# Nanobody variants against a halobacterial output domain

The target is a halobacterial output domain-containing protein from Natrialbaceae, and the sequence used here may be just one domain of it.

Target sequence: MHPALATAFDRIAAREGREPTALPPLYEAVDPEAVTALLESPAAVTVRFAYAGYVVVIGPDPLEVEVIDEDR

The binder is a nanobody (VHH) of 123 residues.

Starting sequence: QVQLVETGGGLVQPGGSLRLSCTASGFTFTFHKMNWVRQAPGKGLEWLSRISALSGKIKYADSVKGRFTISRDNAKNTLYLQMNSLQPDDTAVYFCAREAYDFDLGRFILDSWGQGTQVTVSS

In silico complex, binder last:
Amino acid sequence: MHPALATAFDRIAAREGREPTALPPLYEAVDPEAVTALLESPAAVTVRFAYAGYVVVIGPDPLEVEVIDEDR
Amino acid sequence: QVQLVETGGGLVQPGGSLRLSCTASGFTFTFHKMNWVRQAPGKGLEWLSRISALSGKIKYADSVKGRFTISRDNAKNTLYLQMNSLQPDDTAVYFCAREAYDFDLGRFILDSWGQGTQVTVSS
């Protein structure tokens, strides 16, 4: 799992007060390998997807991970 | 095919209790925060409570805090509202609503609703 996806996953688990194993399968929301390929490409990309009632935003800097759970 | 079906409404005396249920189908229940909203006769919609996908974050409107408890059973695809200390002002149709992110609007919305269940608090 790409480190950015792992970071998003861990933050969602923490916000739910649950172990990461209690989260629904990530592959039901996105293809993790396709996301990894996008984040490892030479192009500056931002990946956004909905998962478990949150929105995950990664990039263009792959170290920039945001997990959104409120209307803004 | 998203469906939300509320049950458990009825007539109750002041000070009484009811437990509402909302059964979900046609979507992955654990992908969504869930909400309860009510509409009193002749009034607008009043948001009551929200619960996160795995119950880690719960919020209540001040009007019901301490009397109502939201919960969910993800194994049964069911949302609950335990209502205690009911008063005549709680008389309303109670709706279960699914929360989802709208990528066009860039915000979370309540995108699917049940048909509601009537709660009447009267002596």

Numbering is sequential along each chain and follows no antibody scheme. One side of the target's site is made of helix and loop, including Glu16, Arg18, Leu23, Pro24, Glu28 and Ala29. The other comprises the strands and turn from Arg48 to Val55, together with the acidic stretch from Asp69 to Asp71. In the starting design, the binder's CDR1 lies against Pro24, Ala29 and Tyr51, CDR2 gathers around Glu16, and CDR3 covers the strands and the acidic stretch.

All the structures and binding effects described here are computed predictions, not experimental measurements. Each mutant is made from the best design so far, called the baseline, and compared with it.

1. The predicted outcome of G56K for engagement of the target is a large loss. In the baseline, Gly56 of CDR2 hydrogen bonds through its backbone to the target's Glu16. With lysine there, the binder cannot be placed reliably, so there are no new contacts to inspect. Glycine fits tight spaces and allows backbone angles that other residues resist, and either property could matter here.

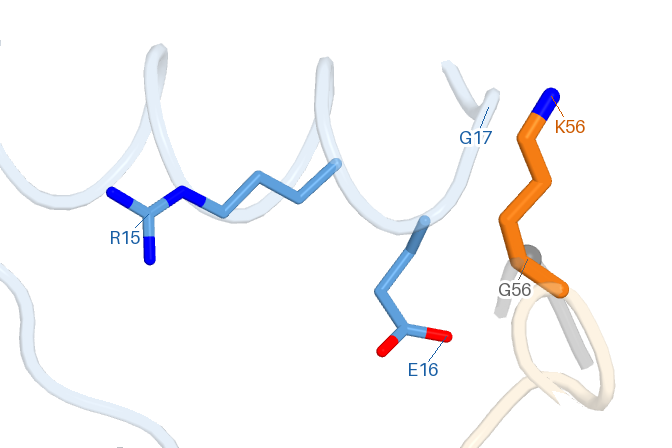
G56K beside target Arg15, Glu16 and Gly17, with the old side chain in gray, the new one in orange and the target's residues in blue. Dashes in these pictures mark polar contacts in a single prediction; the discussion ignores those that don't recur across predictions.

2. The modelled consequence of Y101K is greatly weakened binding. Tyr101 in CDR3 rests against Val55 on a target strand, whereas the lysine mutant has no dependable binding geometry. A broad ring makes a good cover for a small hydrophobic side chain, and a flexible, charged lysine is probably a poor replacement.

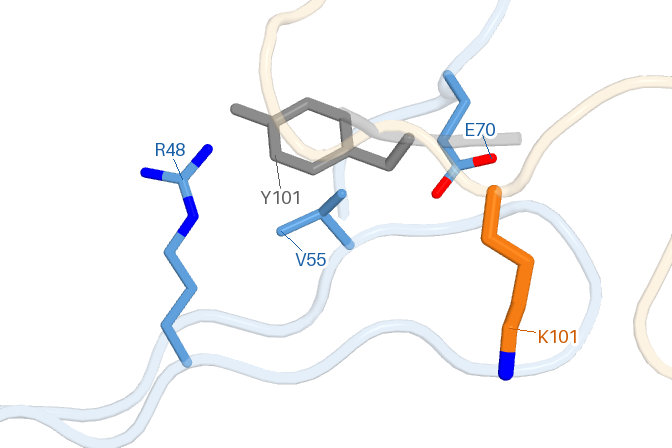
Y101K shown with target Arg48, Val55 and Glu70.

3. The L54Y change seems to hurt predicted binding. Leu54 in CDR2 does two jobs: its backbone hydrogen bonds to the target's Glu16 and Arg18, and its side chain nestles against those residues and Leu23. No convincing complex emerges with tyrosine. The larger, rigid ring may not fit where leucine does without displacing the backbone.

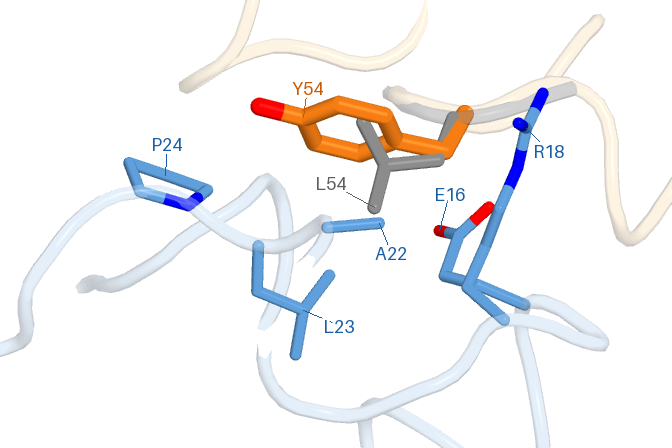
L54Y among target Glu16, Arg18, Ala22, Leu23 and Pro24.

4. Grafting T28N onto the baseline leaves its predicted grip on the target about the same. Thr28 in CDR1 only grazes the target's Glu28, while asparagine forms a hydrogen bond to it. Such a bond may gain little over the bonds to water that it replaces. The baseline keeps threonine.

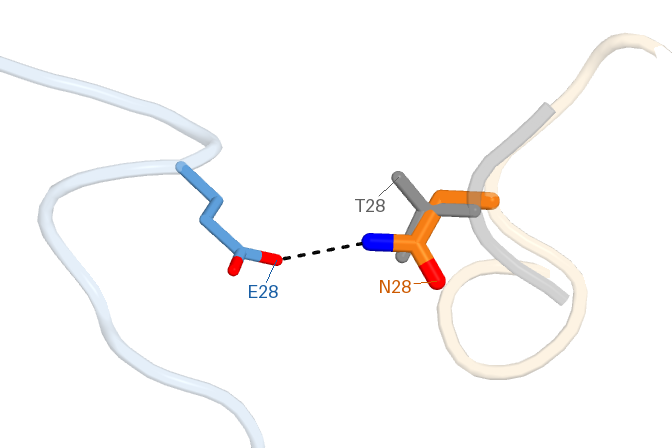
T28N next to target Glu28.

5. The bottom line on K33L is that computed binding is essentially unaffected. Lys33 in CDR1 hydrogen bonds to the backbone of target Gly53, and leucine trades that bond for packing against Gly53 and Glu70. In CDR3, Phe103 gains target Val55 but loses Ala50, and Phe108 loses target Tyr54. These exchanges may roughly cancel, and the substitution is not kept.

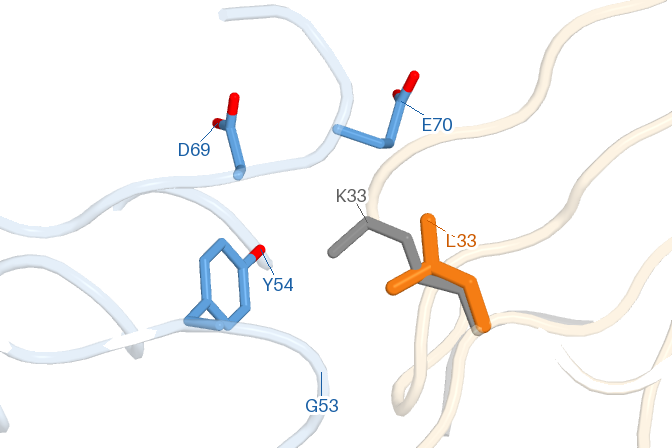
K33L with target Gly53, Tyr54, Asp69 and Glu70.

6. The H32V mutant is expected to be about as able to bind as the baseline. Histidine and valine at this CDR1 position both make only glancing contact with target Gly53, which suggests that neither contributes much directly. The neighbouring binder residue, Phe31, loses its packing against target Tyr51 at no evident cost. His32 stays.

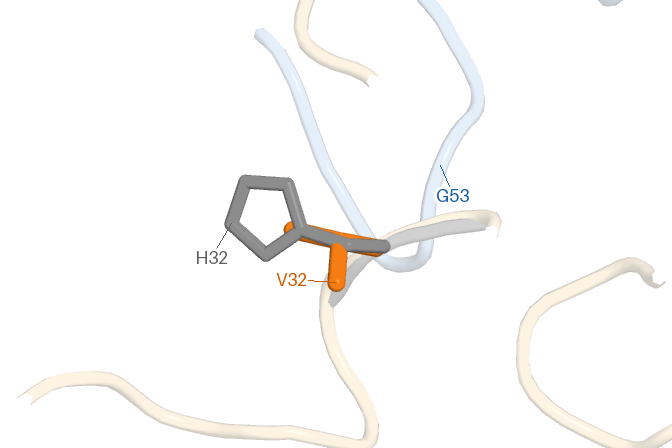
H32V near target Gly53.

7. For S52A, the predicted outcome is a loss of engagement. Ser52 in CDR2 hydrogen bonds to the target's Glu16, as does the binder backbone from Leu54 to Gly56. The alanine mutant yields no trustworthy arrangement on the target. Because alanine is serine without its hydroxyl, that group probably helps hold the glutamate against the loop.

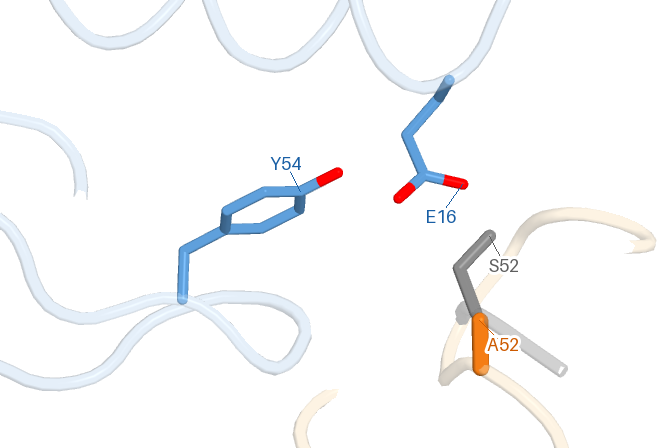
S52A alongside target Glu16 and Tyr54.

8. The computed consequence of F31M is greatly strengthened binding. Phe31 in CDR1 sits among the target's Pro24, Glu28, Ala29 and Tyr51 and makes a backbone-to-backbone hydrogen bond with Gly53. Methionine keeps all these partners, and the binder's Thr28 gains a hydrogen bond to target Glu28. The contacts alone hardly explain so large a gain, since a similar bond brings no benefit in T28N. Perhaps the flexible methionine fits this patch more comfortably than a rigid ring. F31M becomes the baseline.

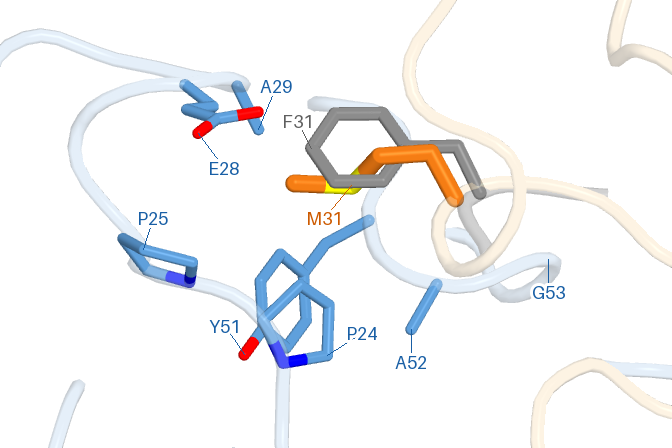
F31M among target Pro24, Glu28, Ala29, Tyr51 and Gly53.

9. The G56L change seems to hurt badly in the prediction. The baseline has the backbone hydrogen bond from Gly56 to target Glu16, while the leucine mutant finds no well-defined position on the target. A hydrophobic side chain thus fares as poorly as lysine, which points to crowding or backbone strain in CDR2 more than to charge.

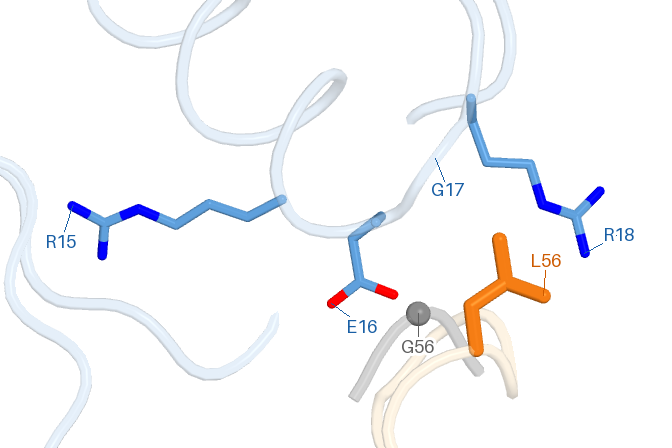
G56L beside target Arg15, Glu16, Gly17 and Arg18.

10. Putting Y101S into the baseline sharply loosens its modelled grip. Serine removes the CDR3 ring that lies on target Val55, and the resulting complex is too uncertain to describe. Neither a long, charged side chain nor a small hydroxyl-bearing one replaces tyrosine, so its aromatic surface is the likely contribution.

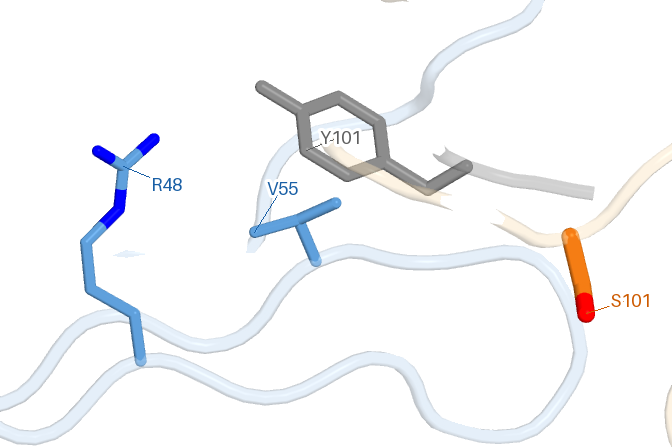
Y101S with target Arg48 and Val55.

11. For F108M, the bottom line is poorer predicted binding. In this baseline, Phe108 of CDR3 spans the target's Gly53, Tyr54, Asp69 and Glu70, and methionine retains only Gly53 and Glu70. The binder's Lys33 gains a salt bridge to target Asp69, and Tyr101 gains packing against target Glu70, but these do not make up the difference. A flat ring appears better suited to bridging these two target segments.

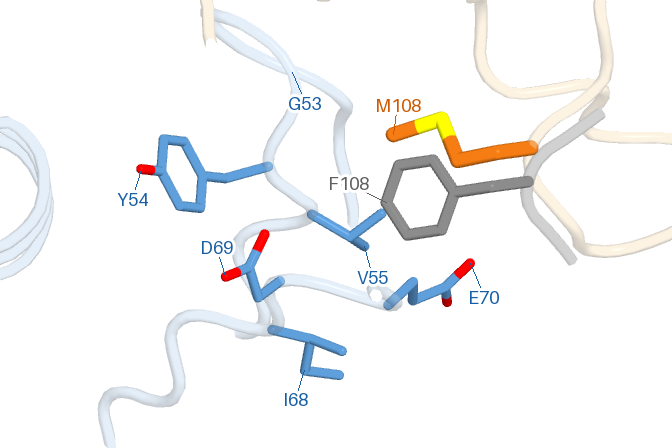
F108M against target Gly53, Tyr54, Val55, Ile68, Asp69 and Glu70.

12. The K33T substitution is predicted to leave the binder roughly as able to bind as before. The shorter threonine gives up lysine's hydrogen bond to the backbone of target Gly53 and merely brushes that residue. Elsewhere, binder Lys59 gains a salt bridge to target Asp71, while binder Ala53 loses a backbone hydrogen bond to target Glu16. Together with K33L, this suggests that the lysine's bond is dispensable, though Lys33 remains in the baseline.

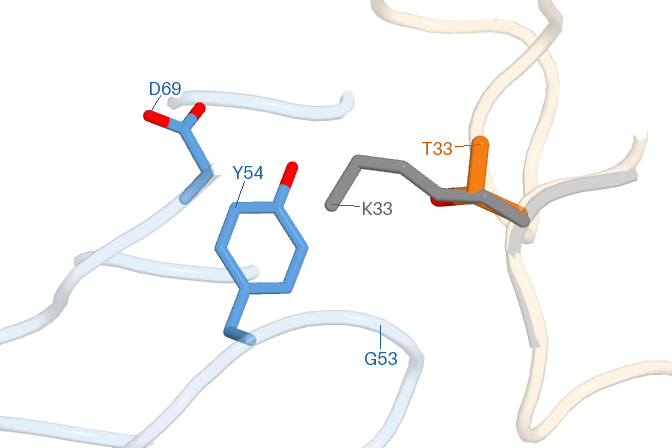
K33T near target Gly53, Tyr54 and Asp69.

13. The outcome of G56S is a large loss in computed engagement. Where glycine offers its backbone to target Glu16, serine leaves the binder without a reliable docking arrangement. Even a small polar side chain is poorly tolerated, so the difficulty at this CDR2 position seems to go beyond bulky residues.

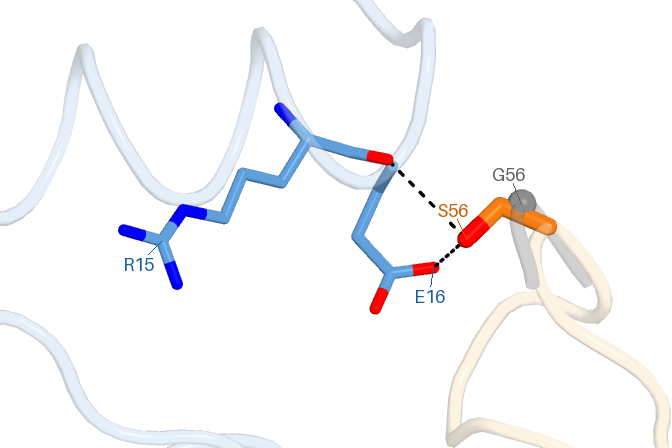
G56S beside target Arg15 and Glu16.

14. K57R has strengthened binding as its predicted consequence. Lys57 in CDR2 forms a salt bridge with the target's Asp69. Arginine preserves it, although it also brings its positive charge close to target Arg15. The broad guanidinium group may pair with the carboxylate well enough to outweigh that repulsion, but the contacts do not establish this. The baseline is now F31M/K57R.

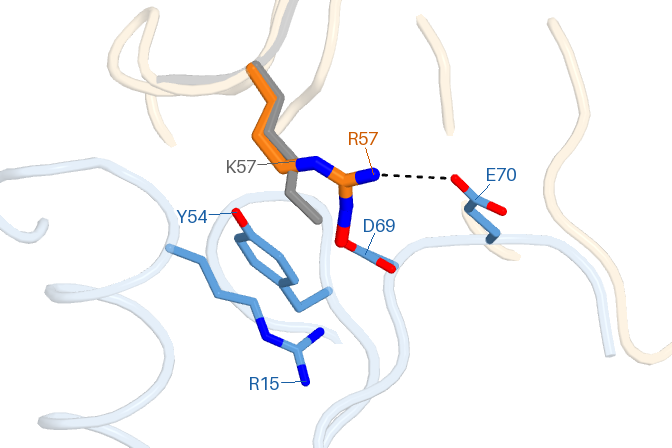
K57R with target Arg15, Tyr54, Asp69 and Glu70.

15. The L54H change appears to hurt modelled binding. In this baseline, Leu54 lies against target Glu16, Arg18, Ala22 and Leu23. Histidine exchanges Ala22 for Pro24 and keeps the backbone hydrogen bond to Glu16, but loses the one to Arg18. The binder's CDR1 also suffers: Thr28 loses its bond to target Glu28, Thr30 its contact with Pro24, and Met31 its contact with Ala29. As with tyrosine, a ring seems to fit less well than leucine, here perhaps unsettling the adjacent loop too.

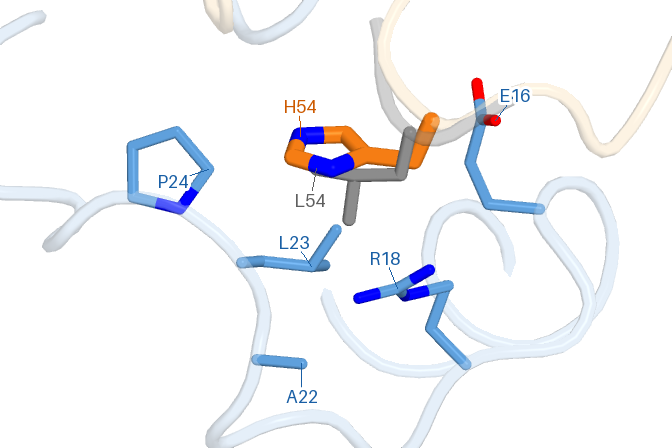
L54H among target Glu16, Arg18, Ala22, Leu23 and Pro24.

16. Grafting F108N onto the baseline greatly loosens its predicted grip. Phe108 here covers target Gly53, Tyr54, Val55, Asp69 and Glu70. Asparagine surrenders all that packing and makes only a backbone hydrogen bond to Glu70, while binder Lys33 picks up packing against target Gly53. Asparagine costs more than methionine does against its own baseline, consistent with a need for a large nonpolar surface.

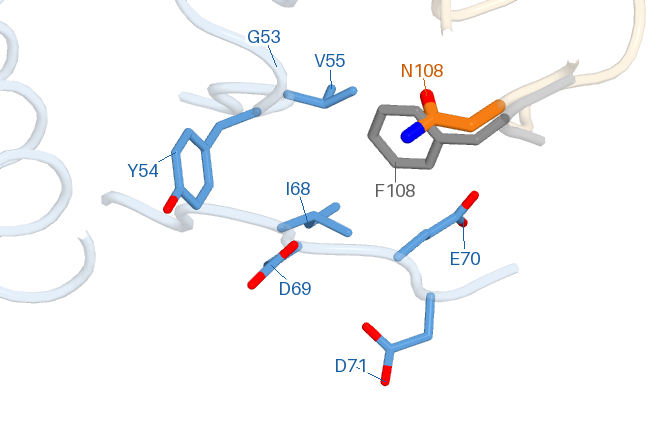
F108N against target Gly53, Tyr54, Val55, Asp69, Glu70 and Asp71.

17. G56A comes down to poorer computed binding. Alanine leans against target Glu16 in place of glycine's backbone hydrogen bond, and the binder's Ser55 loses its own backbone bond to the same glutamate. The penalty is milder than for lysine, leucine or serine. Still, a single methyl group seems enough to disturb the way CDR2 wraps around Glu16.

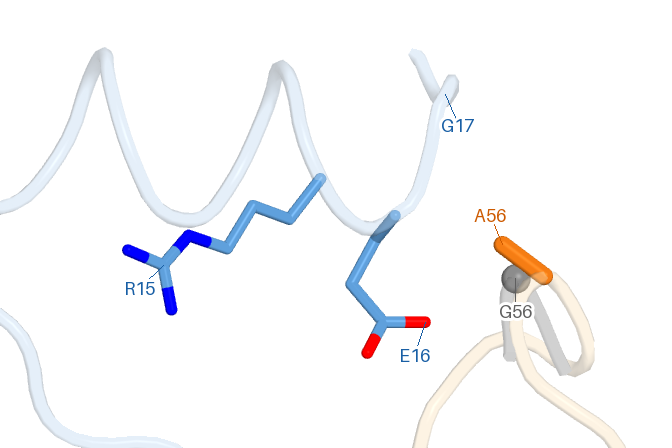
G56A beside target Arg15, Glu16 and Gly17.

18. The G106D mutant is expected to be better able to bind the target. Gly106 in CDR3 has no persistent contact, whereas aspartate forms salt bridges with the target's Arg48 and Arg72. The target is acidic overall, but these arginines offer a local positive patch, and matching it probably accounts for the gain. The substitution is carried forward.

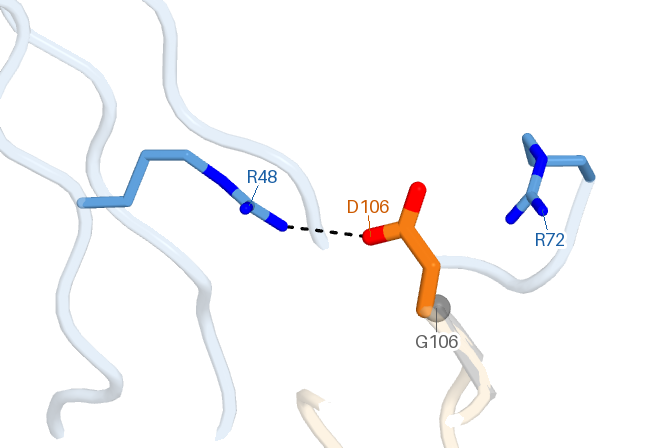
G106D with target Arg48 and Arg72.

The best design overall is F31M/K57R/G106D. It is predicted to bind far better than the starting nanobody, and its interface is modelled with confidence.

Final sequence: QVQLVETGGGLVQPGGSLRLSCTASGFTFTMHKMNWVRQAPGKGLEWLSRISALSGRIKYADSVKGRFTISRDNAKNTLYLQMNSLQPDDTAVYFCAREAYDFDLDRFILDSWGQGTQVTVSS

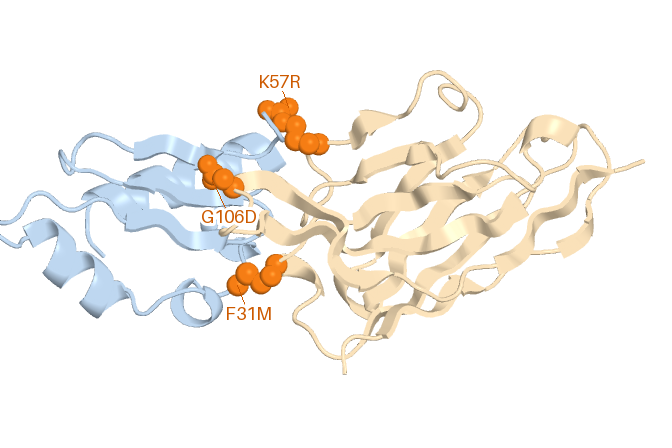
The whole final complex, with the target in pale blue, the binder in pale orange and the side chains of F31M/K57R/G106D as orange spheres.

The predictions favor a binder whose CDR2 closes around the target's Glu16. That means a serine hydroxyl at binder position 52, an aliphatic leucine at 54 and glycine at 56, with the backbone from 54 to 56 available for hydrogen bonding. Arginine is preferred to lysine at 57, although its salt bridge to target Asp69 does not appear among the final design's contacts, so the reason remains uncertain.

In CDR1, they favor a flexible, nonpolar methionine at 31, set among target Pro24, Glu28, Ala29 and Tyr51. In CDR3, they favor aromatic rings at 101, over target Val55, and at 108, across target Gly53, Tyr54, Asp69 and Glu70. An aspartate at 106 complements target Arg48 and Arg72. The binder's Phe103 also lies on the strand from Arg48 to Ala50, but no mutant tests it.

Binder positions 28, 32 and 33 accept the substitutions tried with little predicted effect. The changes to avoid, on these predictions, are adding a side chain at 56, removing the hydroxyl at 52, putting a ring at 54, and replacing the aromatic residue at 101 or 108 with a nonaromatic one.